A tyrosine on a loop is the landmark of this site on YceI, a polyisoprenoid-binding protein from Dokdonia. Other loops and a stretch of helix complete the surface, which a 66-residue minibinder meets with two helices.

Target: MKTYISILFLSISTLLFSQETYTITDNSSTLTWGGKAAVGGYAPEGTLQIQKAIITCESNTITALEIIVDMTSLYQENKQLSGHLRDKDFFHVKKYKIAKFTLSEPAAISSGTCILNGYMTIKDTQNKEQVKATVTIREGMISIAFNHKMDRTTYGVNYNSPSIFKSLKENVIADDFTLKGSLTFIKK

Starting binder: MKVMSEEEFEAMMQAMMEAFVKAMKKSSHLNKKKLSKAFEAFLSEMYQLKRLYRRLREEQEKEEKQ

All structures here are predicted, and every binding outcome is computed from them rather than measured. Edits always name binder residues, and each mutant is compared with the working design, the best so far.

What is your verdict on K32H/L35T: a help, a hindrance, or neither? Neither, really, the prediction says. On the binder's second helix, Lys32 grazes target Gly40, and histidine grazes Gly41 as well. Thr35 rests against Gly40 as leucine did. Glycines offer little but backbone, which may explain the tolerance. The starting binder remains the working design.

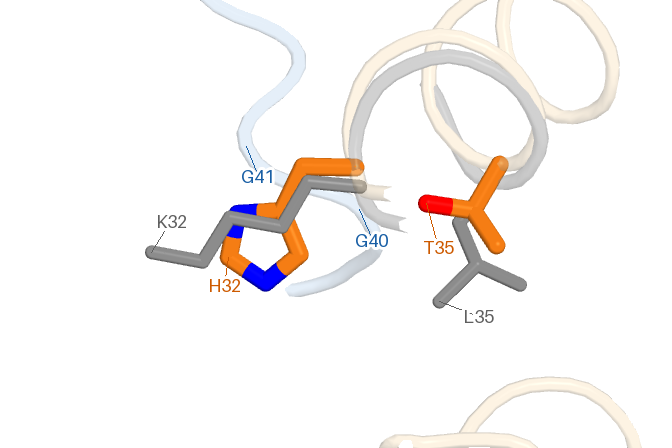
L35T and K32H beside target Gly40 and Gly41, with old side chains in gray, new ones in orange and target residues in blue. These views use one predicted model apiece and draw its polar contacts as dashes; the text counts only contacts that most of the models share.

Is F39N/E40G good or bad news for binding? Very bad news, by prediction. Binder Phe39 nestles among target Ala37, Val39, Ile173 and the landmark Tyr42, while binder Glu40 hydrogen-bonds to Tyr42 and Asn78. The mutant cannot be placed reliably. A small polar asparagine probably suits that greasy patch poorly, and glycine both removes the bonding side chain and tends to loosen a helix.

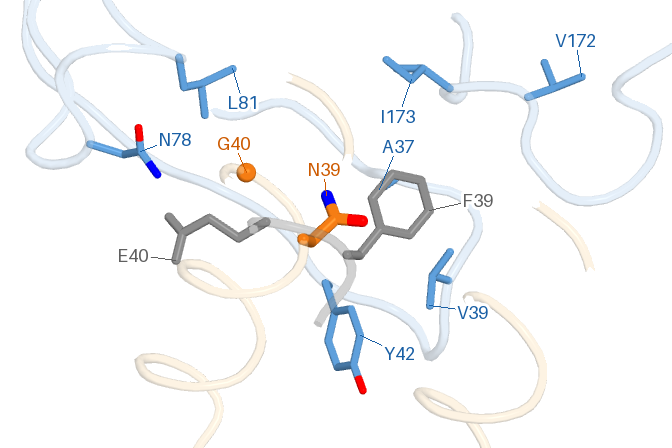
F39N and E40G with target Ala37, Val39, Tyr42, Asn78 and Ile173.

What happens to affinity with F39L/L43I? Predicted affinity falls sharply. Binder Phe39 and Leu43, a helical turn apart, both lean on target Tyr42, and their replacements yield no trustworthy complex. Both new residues are hydrophobic, so shape seems to matter: leucine lacks the broad ring, and isoleucine branches nearer the backbone.

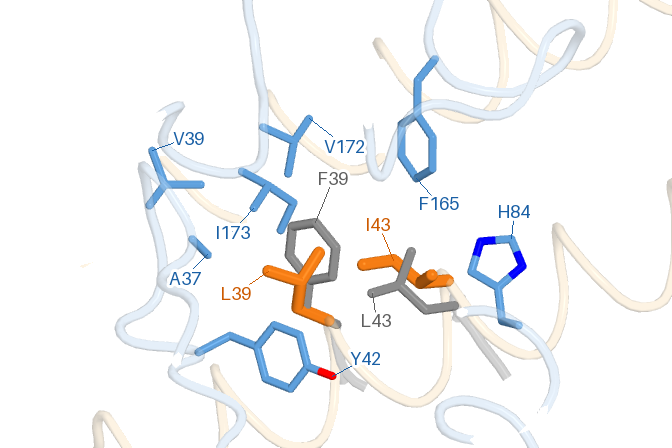
F39L and L43I with target Ala37, Val39, Tyr42 and Ile173.

Good or bad for binding: L35Q/S36K/E40M/L43V? Bad, in the model. Binder Leu35 touches target Gly40, Ser36 shares a backbone hydrogen bond with it, and Ser36, Glu40 and Leu43 all meet Tyr42. The mutant's placement is uncertain, but methionine cannot reproduce glutamate's hydrogen bonds, and lysine may crowd the loop.

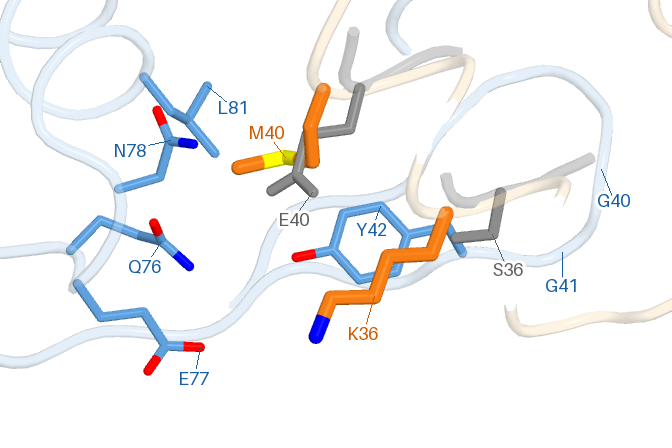
E40M and S36K near target Gly40, Tyr42 and Asn78.

Does E18D/S36A/Q48L/K50R help, hinder, or do neither? It hinders predicted binding. Binder Glu18, on the first helix, lies against target Leu168. On the second, Ser36 meets Gly40 and Tyr42, Gln48 meets Gln80, and Lys50 forms a salt bridge with Asp89. The edits are mostly mild, and with no dependable model of the complex, the cause stays unclear.

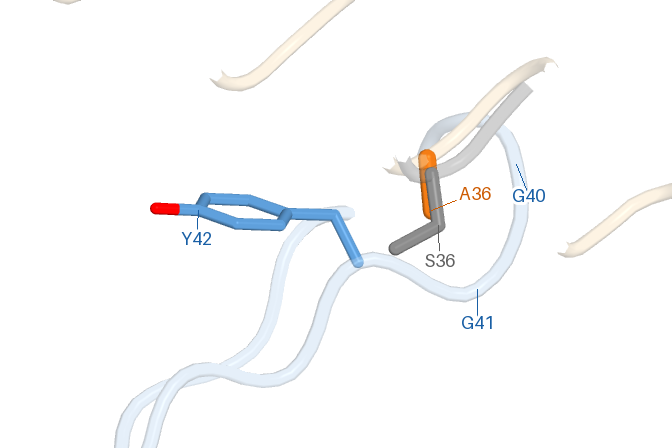
S36A beside target Gly40, Gly41 and Tyr42.

May I ask whether S36F/S44L is good or bad news? The prediction is very bad news. Binder Ser36 sits close against the target loop bearing Gly40 and Tyr42, and Ser44 against Gln80 in the target's helix. No convincing arrangement emerges for the mutant. Bulky side chains may simply not fit where the serines did.

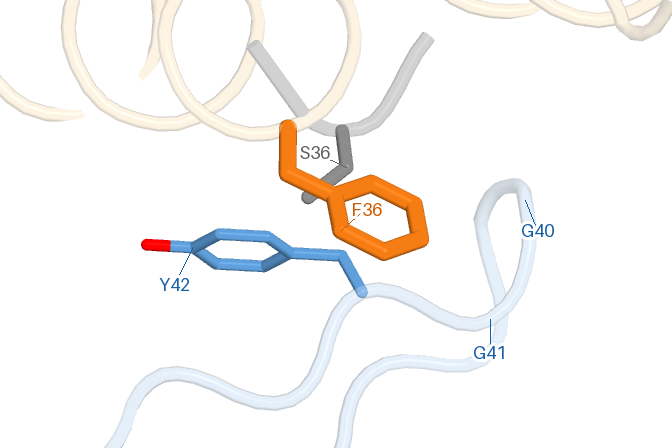
S36F beside target Gly40, Gly41 and Tyr42.

How does affinity respond to M17T/E18H/K25N/L35K? Predicted affinity rises. Binder Met17 touched target Asn160 and Val172, whereas Thr17 meets Leu168, the former partner of Glu18. His18 only brushes Ser167, Asn25 gives up lysine's salt bridge to Glu170, and Lys35 skims Val39 and Gly40. Binder Lys32 and Ser36 settle against Gly40, though Ser36 loses its backbone hydrogen bond. These contacts do not readily explain the gain. The mutant becomes the working design, with all four edits.

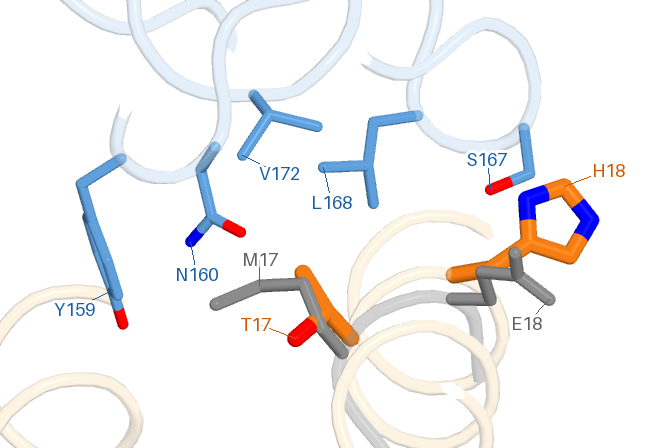
M17T and E18H with target Asn160, Ser167, Leu168 and Val172.

Good or bad: Q14H/K32R/S36N/Y47P? Very bad, as modelled. Binder Gln14 hydrogen-bonds to target Ser167, and Lys32 and Ser36 flank Gly40. Binder Tyr47 lies along Gly83, His84 and Asp87, hydrogen-bonding to the Gly83 backbone. The mutant finds no reliable position. Proline is a natural suspect, since it removes that ring and disrupts helices, but the other edits may contribute.

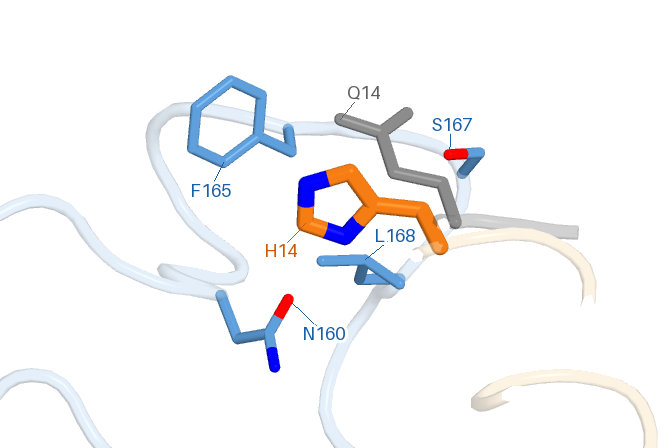
Q14H, laid onto the earlier design's pose, with target Phe165, Ser167 and Leu168.

Would you call L43A/Y47W a help, a hindrance, or neither? A hindrance to predicted binding. Binder Ala43 no longer holds contact with target Tyr42. Trp47 keeps His84 but shifts toward Gln80 and Leu81, losing tyrosine's hydrogen bond to Gly83. The first helix also slips off target Leu168. A larger ring apparently cannot make up for these losses.

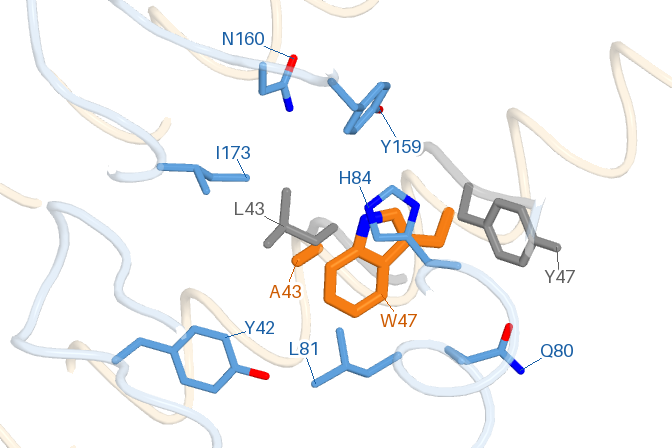
Y47W and L43A with target Tyr42, Gln80, Leu81 and His84.

What news does V21I/S44A bring for binding? Very bad news, the model says. Locally, little suffers: binder Ile21 keeps valine's contact with target Val39 and adds Val172, while Ala44 still meets Gln80. Farther away, binder Gln14 and Thr17 leave Leu168 as His18 reaches it, Arg54 loses its salt bridge to Asp89, and Glu10 approaches that like-charged aspartate. Small edits may have shifted how the whole binder sits.

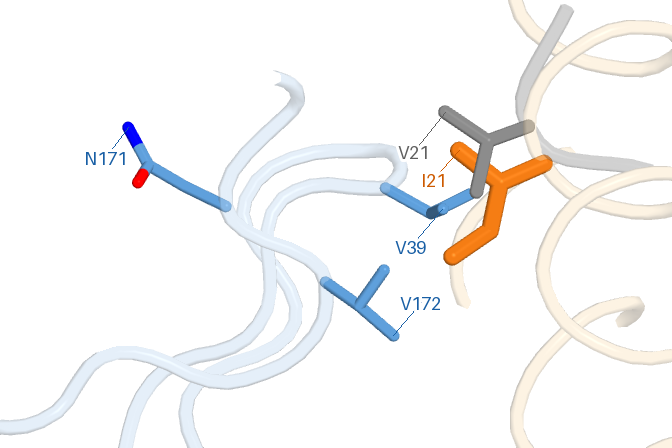
V21I with target Val39, Asn171 and Val172.

What happens to affinity when M13R/K50T is introduced? Predicted affinity rises greatly. Binder Met13 had no lasting target contact, but Arg13 forms a salt bridge with Asp89 and lies against Tyr159. Thr50 only brushes Asp89, lysine's former partner. The bridge thus passes from the second helix to the first, plausibly anchoring it better, though neither edit is tested alone. Both enter the working design.

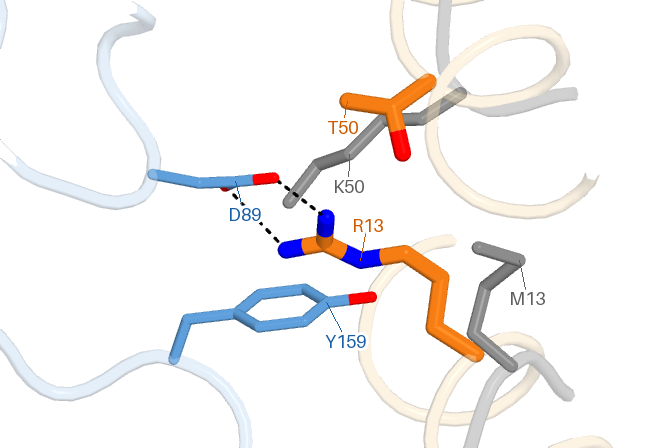
M13R and K50T with target Asp89 and Tyr159.

Good or bad for binding: R13K/Y47D? Very bad, computationally, and the complex becomes uncertain. Lysine keeps the charge of binder Arg13 but lacks the flat tip that may suit target Asp89 and Tyr159. Aspartate removes the ring of binder Tyr47 from Gly83 and His84, and may be repelled by nearby Asp87.

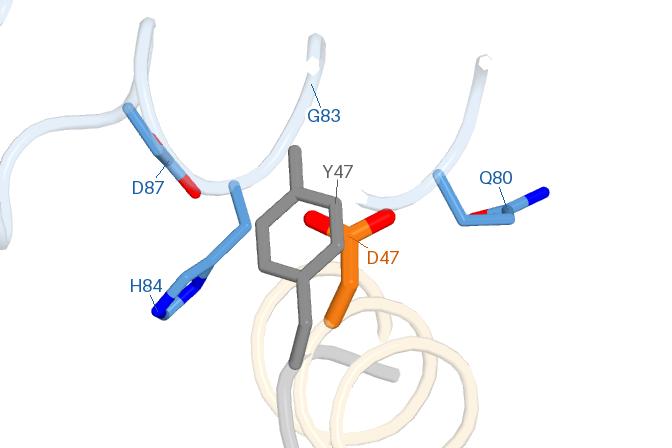
Y47D with target Gln80, Gly83, His84 and Asp87.

Your verdict, please, on Q14N/N25A/K32D/Q48L? A predicted hindrance. The binder's shorter Asn14 touches target Leu168 but loses Phe165 and the hydrogen bond to Ser167. Ala25 drops the hydrogen bond that Asn25 makes to Glu170 in the working design. Leu48 touches Gln80 without glutamine's hydrogen bond, while Asp32 stays against Gly40. The lost polar pairings probably add up.

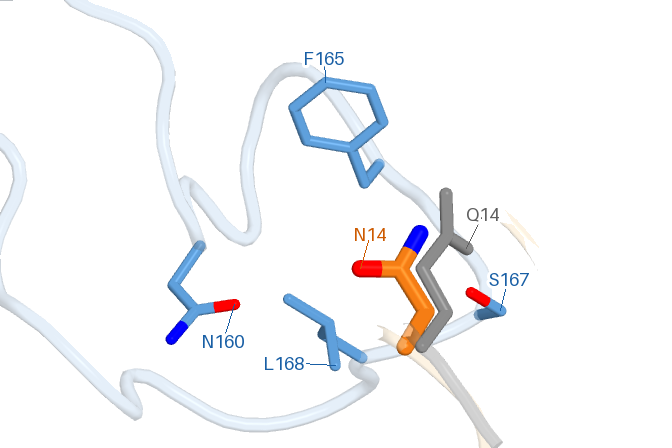
Q14N with target Phe165, Ser167 and Leu168.

Is K32N/F39Y/Y47F/R54K welcome or unwelcome news? Very unwelcome for predicted binding. Binder Lys32 borders target Gly40, Phe39 fills the hydrophobic patch, Tyr47 bonds to Gly83, and Arg54 bridges Asp87 and Asp89. The mutant has no dependable placement. The rings each change by just a hydroxyl, while lysine may span two aspartates less well than arginine.

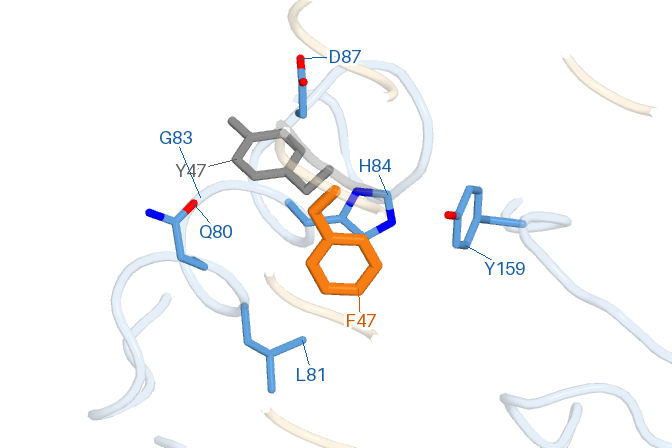
Y47F with target Gln80, Gly83, His84 and Asp87.

What becomes of affinity with F39Y/Y47F alone? Predicted affinity falls steeply, again without a reliable complex, so these edits suffice even with binder Lys32 and Arg54 intact. Tyr39 would push a polar hydroxyl toward target Ala37, Val39, Val172 and Ile173, while Phe47 lacks the hydroxyl to bond with Gly83. Either or both could be responsible.

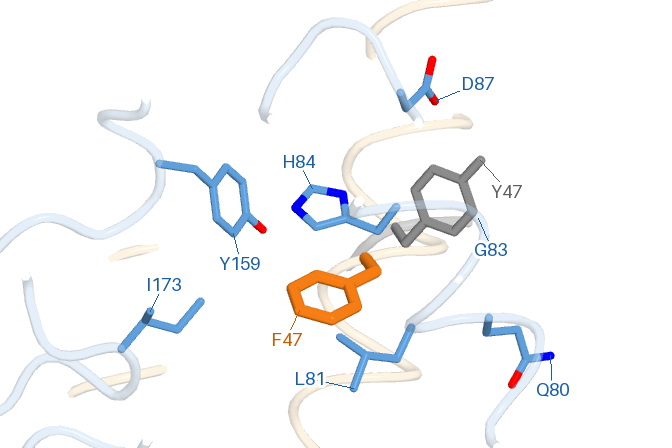
Y47F with target Gly83, His84, Asp87 and Tyr159.

The best design overall carries M13R/M17T/E18H/K25N/L35K/K50T. It is predicted to bind far better than the start, with a confidently modelled interface.

Final binder: MKVMSEEEFEAMRQAMTHAFVKAMNKSSHLNKKKKSKAFEAFLSEMYQLTRLYRRLREEQEKEEKQ

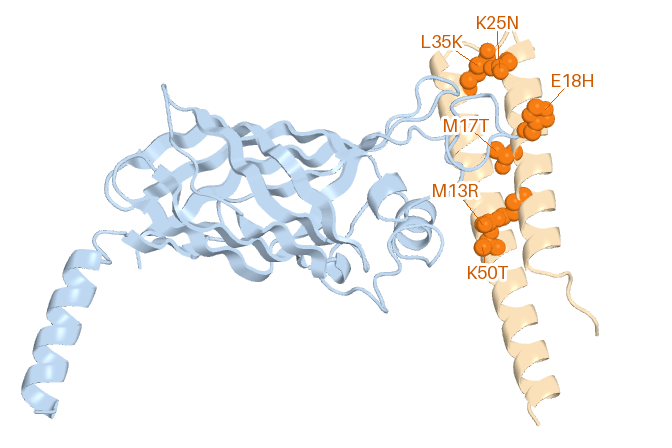
The final complex, with the target pale blue, the binder pale orange and side chains that differ from the start as orange spheres.

What does this target want? Since edits always come in groups, preferences at single positions remain inferences. On the binder's second helix, the predictions favor Phe39 in the hydrophobic patch, Leu43 against target Tyr42, and Glu40 hydrogen-bonding to Tyr42 and Asn78. They favor Tyr47, with both ring and hydroxyl, along target Gly83 and His84, and small serines at binder positions 36 and 44.

Around that core, they favor binder Arg13 and Arg54 facing the target's acidic Asp87 and Asp89, with Thr50 alongside. Binder Thr17 and Val21 supply compact contacts near target Val172, while Gln14, Asn25 and Gln48 hydrogen-bond to Ser167, Glu170 and Gln80. Binder positions 32 and 35 appear more forgiving. The predictions advise against replacing either aromatic anchor, crowding the serine positions, stripping away hydrogen-bonding side chains, or assuming that a chemically similar residue will fit.